# Mutating a minibinder against a Clostridiaceae HMA domain-containing protein

The target is an HMA domain-containing protein from Clostridiaceae.

Target sequence: MKSSIKIIGMKTSEDIKKIKNAVASNTGVVACEINKEKGEVSIIYDDYFSKLDKIIDSIELLGYTVV

Starting binder: GPKIEIKQEGDNIFVTLEDEKGEKREWELFIKNFDPTTYAFVFAAIKTIISDFKEEVKEPEELELIVSGDTSEKFIEKMKKIAKKFGLKLRIEQ

A model of the two together, with the target as the first chain:
């Protein structure tokens, strides 16, 4: 399963590291690509183990807004 | 021409995509989240990344797959099968 999401507030290298770590901590997430300029994150995951909503929750818990 | 580089550095796999203009994108694969002996999810992700990028490039017939870093013989054999499946030129780098 591949999904792309847009994140508001992802501006610094530290933001990218925090978001990548939050995404990677979800069971079933296999790969992640971050586009800093567009504020986009693309995620490859096994939806048997994880749902996109749970991954988004992990990002929003850090204080970022997912659009 | 356009390139896909798959680089393994220990528990880290990075897939770098370079288009015909030289613009680069990078995927990080989280192999420590999975049983290393199966790697099935890692190879499925690699196939997805390759398939999508091949559809994005203007000259997919020129697309080269480069495998580099500290890779195992089993990983290289899988990459050979993937390159054949997608009709890619394959280069193994030390």

All structures and effects on binding described here are computational predictions, not measurements.

## Round 1: L29A, V42I

Binder L29, in strand 3, packs against target A31, while V42, in helix 1, grazes target V30. The double mutant ranks better and becomes the current lead.

Both new side chains touch the target only lightly. The following binder loop shifts its contacts: K32 gains hydrogen bonds to the target backbone at A24 and N26, while N33 and F34 lose contacts. Binder W27 also gains a hydrogen bond to target E33. The smaller alanine may let the strand settle differently, though neither mutation is tested alone.

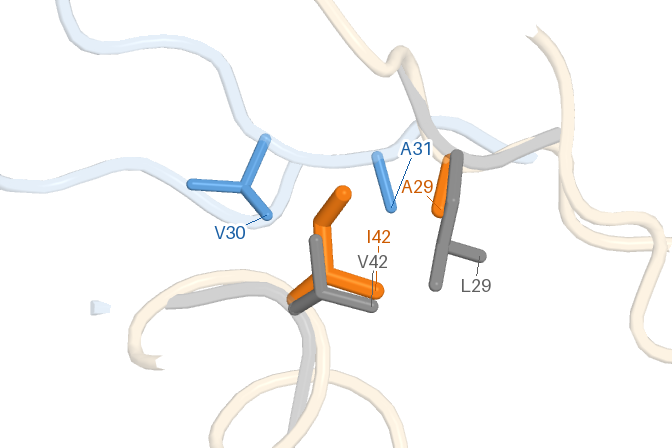
L29A and V42I beside target V30 and A31, with old side chains gray, new ones orange and target residues blue. Throughout, dashed lines are the polar contacts of just the one model drawn; the text follows the consensus of the predictions, so the two can differ.

## Round 2: A29L, E55S

Binder A29 brushes target V30 and A31; E55, in helix 1, makes no lasting contact. The predicted effect is negative.

Leucine packs on target A31 again, but binder K32 loses hydrogen bonds to the target backbone. This mirrors round 1, suggesting that bulk at position 29 unsettles the loop.

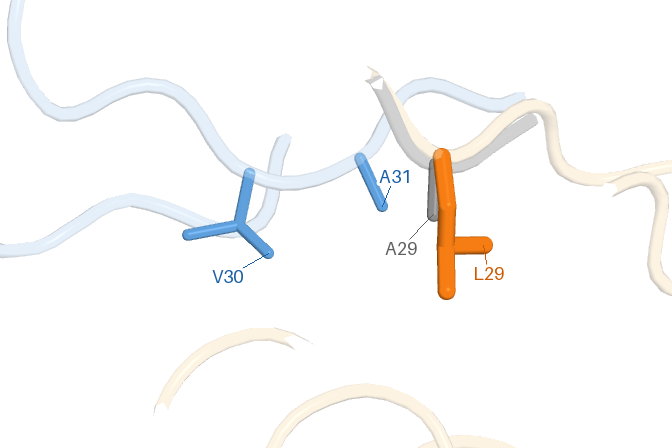
A29L with target V30 and A31.

## Round 3: E28W, A45M

Binder E28, in strand 3, forms a salt bridge with target K20 and pairs with the backbone of target C32. A45, in helix 1, lies against target V30 and I44. This variant ranks far worse.

No reliable complex emerges. Tryptophan cannot keep the salt bridge and methionine may crowd the helix, so either could be responsible.

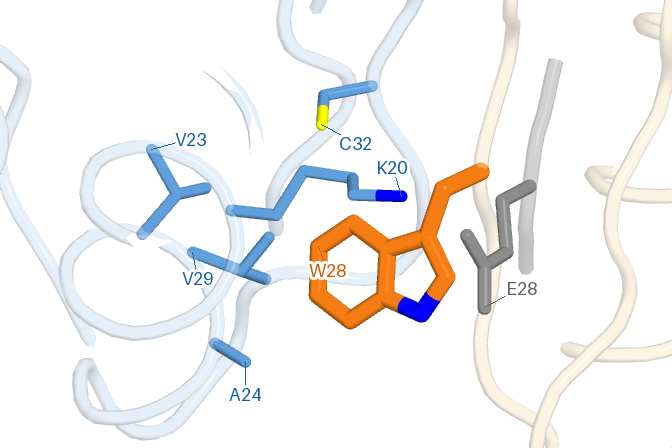
E28W with target K20, V23, A24, V29 and C32.

## Round 4: W27H, K32R

Binder W27, in strand 3, covers target K2, A31 to E33 and S42 to I44, while K32 hydrogen-bonds to the target backbone between A24 and V29. The predicted effect is strongly negative.

The binder's placement becomes uncertain. Arginine keeps the charge and hydrogen-bond donors, so the likelier cause is histidine covering much less surface than tryptophan.

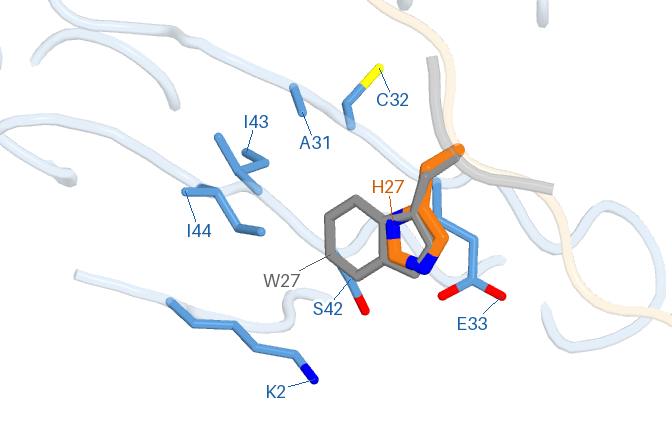
W27H, overlaid on the earlier pose, with target K2, A31 to E33 and S42 to I44.

## Round 5: W27M, E28I

These mutations replace the binder tryptophan lying across the target's sheet and the glutamate paired with target K20. The design ranks far worse.

It has no dependable docking position. Hydrophobic character alone probably cannot replace a broad ring and a complementary charge.

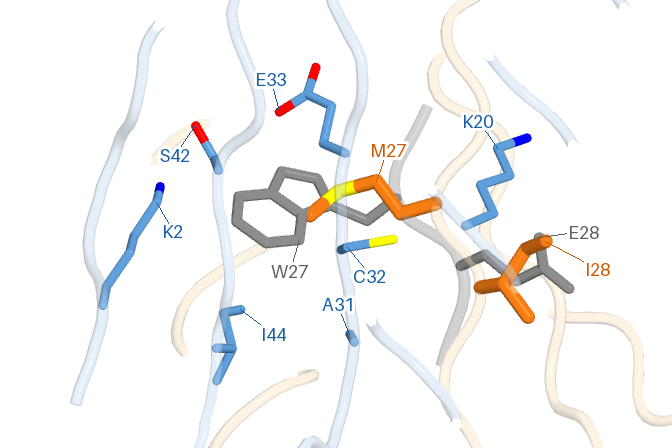
W27M and E28I with target K2, K20, A31 to E33, S42 and I44.

## Round 6: A29G, I42M, D52E

Binder A29 and I42 barely reach the target, and D52, in helix 1, forms a salt bridge with target K2. Together the mutations have a large negative predicted effect.

No convincing arrangement remains to explain it. Glycine could loosen the strand, or the longer glutamate could misplace the charge.

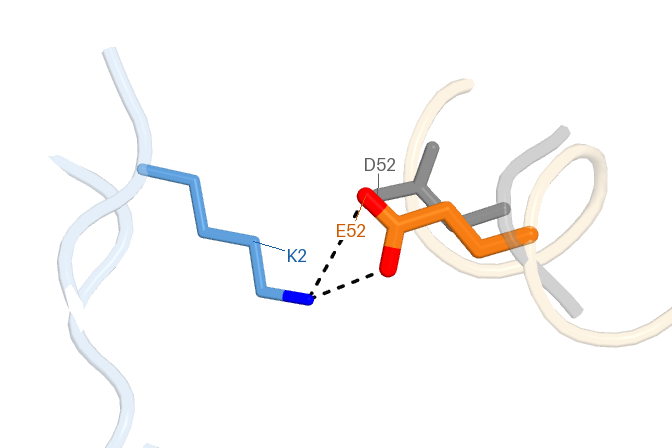
D52E with target K2.

## Round 7: A29L, A45S

Binder A29 sits lightly on target V30 and A31, and A45 packs on target V30 and I44. The pair ranks far worse.

Leucine's return again coincides with lost binder K32 hydrogen bonds, and W27 loses its bond to target E33. Serine keeps only the contact with target I44; its hydroxyl may suit this nonpolar patch poorly.

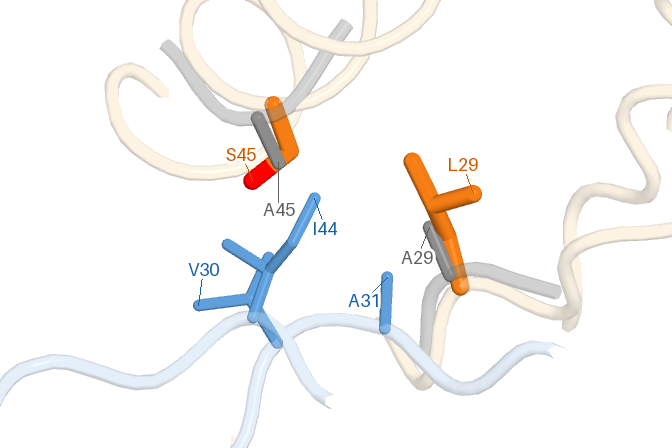
A45S and A29L with target V30, A31 and I44.

## Round 8: R25E, F30W, I49L

In binder strand 3, R25 forms a salt bridge with target E33, and F30 lies between the target's helix (K20, A24) and its V29 to C32 stretch. Binder I49, in helix 1, touches target I44. The predicted effect is negative.

Tryptophan and leucine preserve most of the packing, but E25 puts a negative charge beside target E33, and binder W27 loses its hydrogen bond there. Repulsion is a plausible cause.

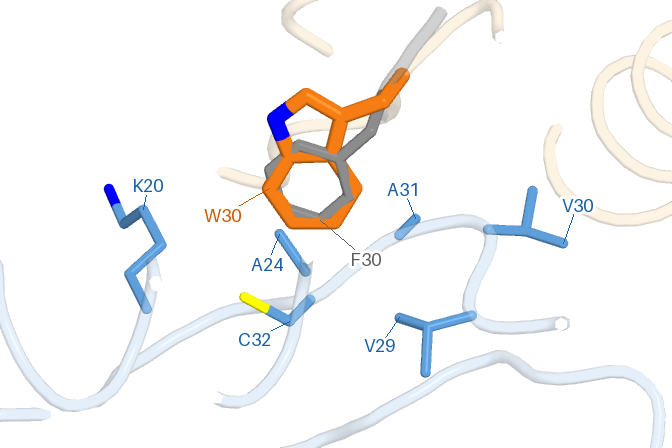
F30W with target K20, A24 and V29 to C32.

## Round 9: W27F, K32I

Binder W27 spans the target's sheet and hydrogen-bonds to target E33; K32 bonds to the target backbone around N26. The result ranks far worse.

The complex is no longer modelled with confidence. Phenylalanine is smaller than tryptophan, and neither new side chain can donate a hydrogen bond, which may weaken both sites.

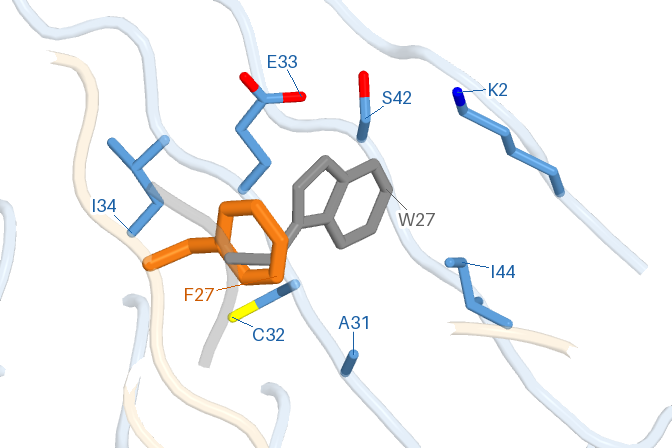
W27F with target K2, A31 to I34, S42 and I44.

## Round 10: R25M, E28A, F41W

Binder R25 and E28 pair with target E33 and K20, respectively, and F41, in helix 1, packs on target V30, D46 and F49. The predicted effect is sharply negative.

The binder finds no clear position. Removing both salt bridges is a likely cause, although the larger ring could contribute.

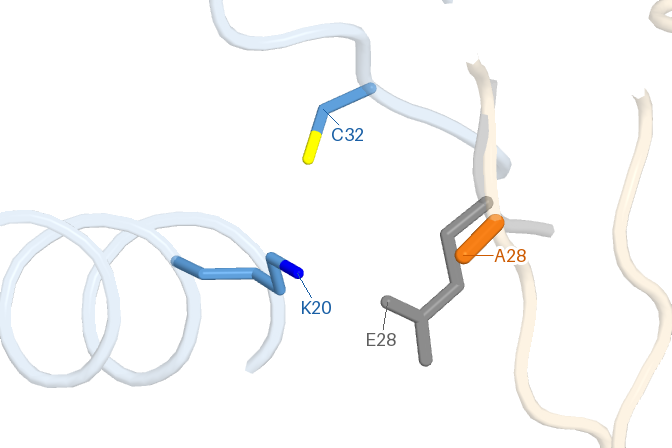
E28A, overlaid on the earlier pose, with target K20 and C32.

## Round 11: R25Y, F30M, K32S

Here the binder residues replaced are the partner of target E33, the ring against target K20 and A24, and the lysine bonded to the target backbone. This combination ranks far worse.

Docking is uncertain, perhaps because charge, aromatic packing and reach are all given up together.

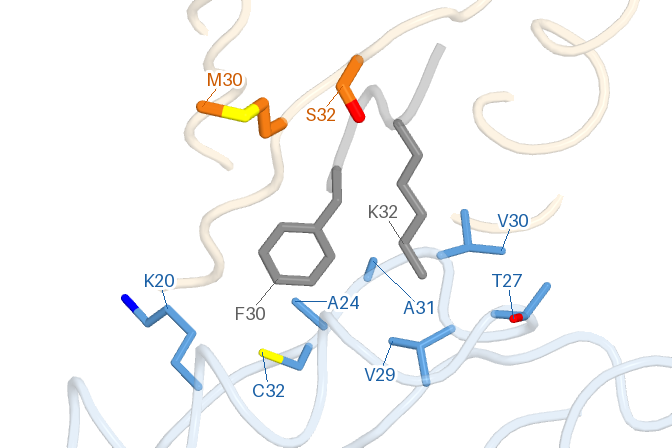
F30M and K32S, overlaid on the earlier pose, with target K20, A24, T27 and V29 to C32.

## Round 12: K32R, F41L, A45R

Binder K32 bonds to the target backbone, while F41 and A45 flank target V30. The predicted effect is large and negative.

There is no trustworthy complex to inspect. The chief suspect is A45R, which puts a long, charged side chain where a methyl group meets target V30 and I44.

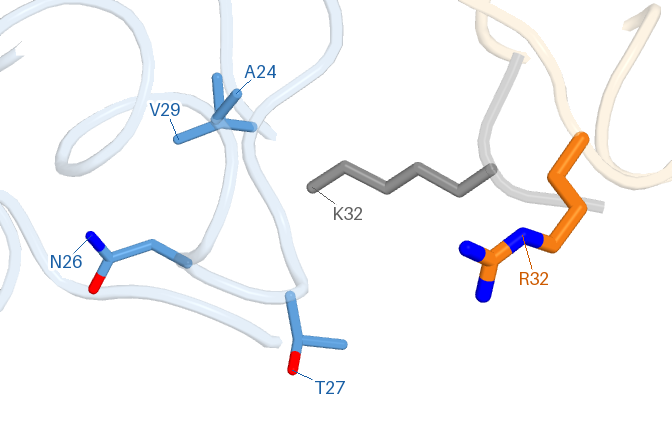
K32R, overlaid on the earlier pose, with target A24, N26, T27 and V29.

## Round 13: F41R, L63V

Binder F41 rests on target V30, D46 and F49; L63, in a loop, has no steady target contact. The variant ranks better and takes over as the current lead.

Arginine packs on the same residues, although binder T48 slips off target I44. Its aliphatic stem can cover target V30 while its charge complements D46, a plausible advantage, though L63V may also contribute.

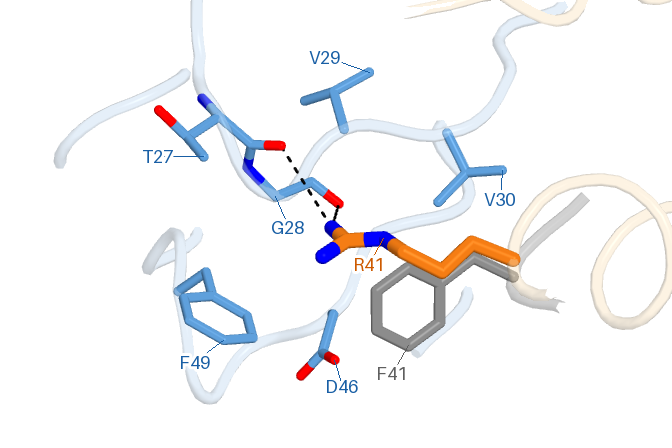
F41R with target T27 to V30, D46 and F49.

## Round 14: E26L, K32R, T37N

Binder E26, in strand 3, skims target C32 to I34. K32 bonds to the target backbone at A24, N26, T27 and V29, and loop residue T37 makes no persistent contact. The predicted effect is positive, and all three mutations enter the current lead.

R32 keeps those bonds except the one to target T27, so arginine is unlikely to explain rounds 4 and 12 by itself. Binder E28 now packs on target K20, and T48 returns to target I44. L26 remains peripheral, and the contacts do not single out a cause.

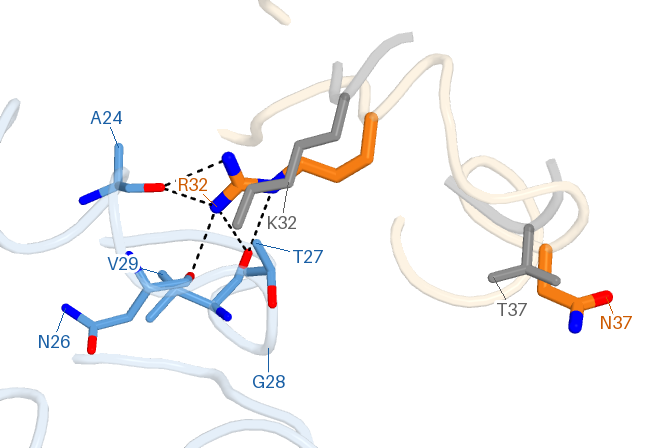
K32R and T37N with target A24 and N26 to V29.

## Round 15: F30I, D52Q

Binder F30 packs on target K20, A24, V29, A31 and C32, and D52 pairs with target K2. The mutant ranks far worse.

I30 keeps its backbone bond to target V30 but packs only on A24, and Q52 trades the salt bridge for a hydrogen bond. Both losses probably matter.

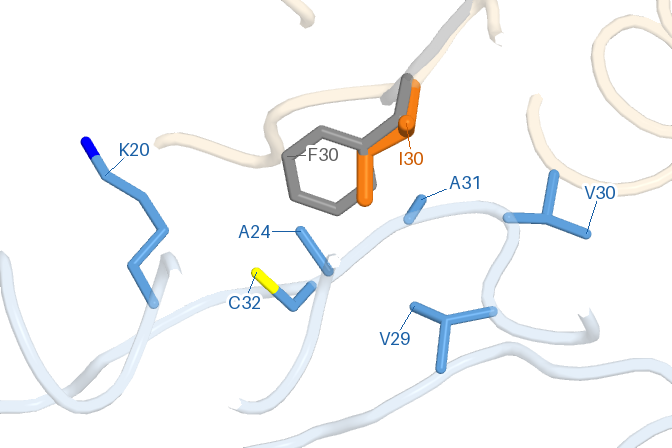
F30I with target K20, A24 and V29 to C32.

## Round 16: F30S, F34H, R41H

Binder F30 fills the space between the target's helix and strand, and F34 touches target T27. R41 packs on target V30 and by now forms a salt bridge with D46. The predicted effect is strongly negative.

S30 barely meets the target, H34 loses contact, and H41 lacks the salt bridge. Binder R32 also loses bonds to the target backbone, suggesting that this whole end of the interface loosens.

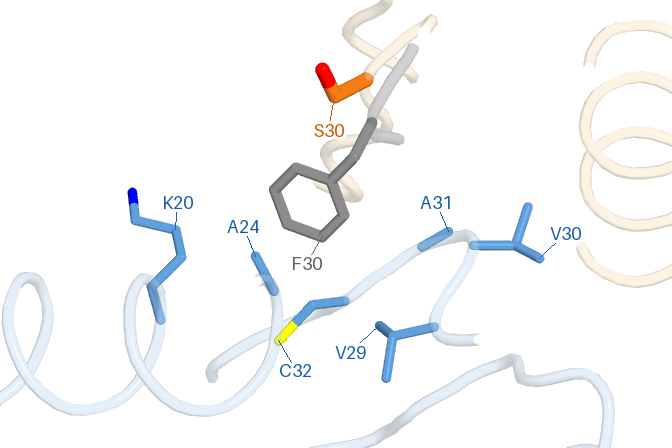
F30S with target K20, A24 and V29 to C32.

## Round 17: A45I, D52T

Binder A45 sits against target I44, and D52 pairs with target K2. These mutations rank far worse.

No well-defined complex results. Isoleucine may crowd the contact, while threonine removes the complementary charge.

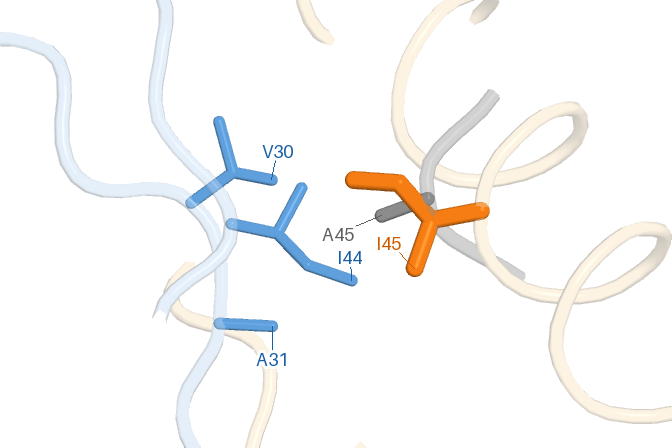
A45I with target V30, A31 and I44.

## Round 18: R32E, I49N

Binder R32 hydrogen-bonds to the target backbone at A24, N26 and V29, and I49 packs on target I44. The predicted effect is heavily negative.

The binder cannot be placed reliably. Glutamate cannot donate to backbone carbonyls, and asparagine is a polar partner for isoleucine, so both are plausible causes.

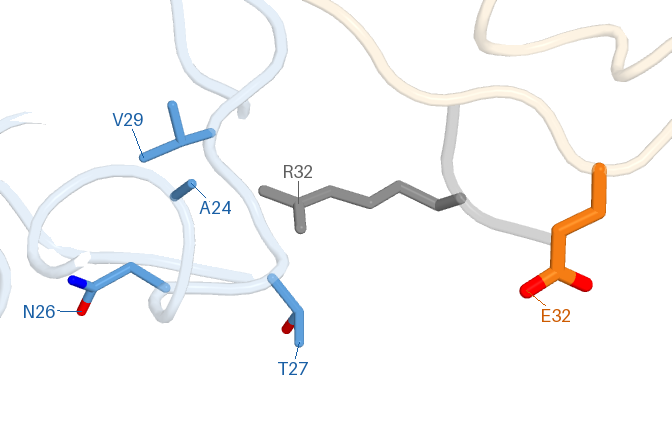
R32E, overlaid on the earlier pose, with target A24, N26, T27 and V29.

## What this target wants from a binder

The best design is the lead from round 14, carrying E26L, L29A, K32R, T37N, F41R, V42I and L63V. It ranks far better than the start, with a confidently predicted interface.

Final binder: GPKIEIKQEGDNIFVTLEDEKGEKRLWEAFIRNFDPNTYARIFAAIKTIISDFKEEVKEPEEVELIVSGDTSEKFIEKMKKIAKKFGLKLRIEQ

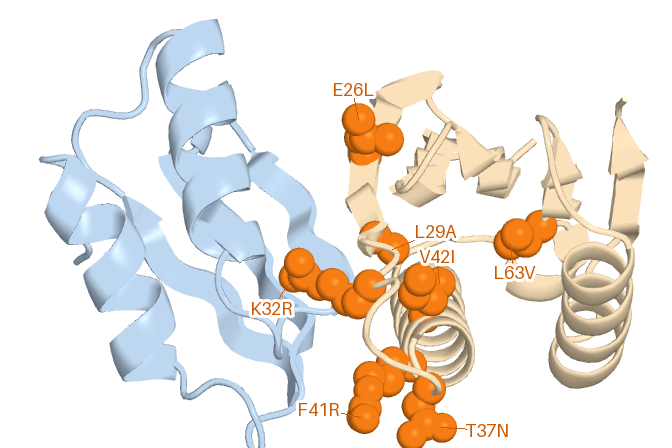
The final complex, with the target pale blue, the binder pale orange and mutated side chains as orange spheres.

The predictions favor a binder strand that pairs with the target backbone at V30 and C32 and presents large aromatics: W27 across the target's sheet, and F30 beside its helix. Alanine is preferred at binder position 29. In the next loop, a long, positive donor at position 32, lysine or arginine, engages the target backbone from A24 to V29.

Complementary charges surround this core, with binder R25, E28, R41 and D52 meeting target E33, K20, D46 and K2, respectively. Binder helix 1 covers target I44 with a small A45, T48 and a nonpolar I49.

The predictions argue against shrinking either aromatic, removing or reversing these charges, placing leucine or glycine at binder position 29, or replacing A45. Because every round combines mutations, these preferences are inferred from recurring patterns.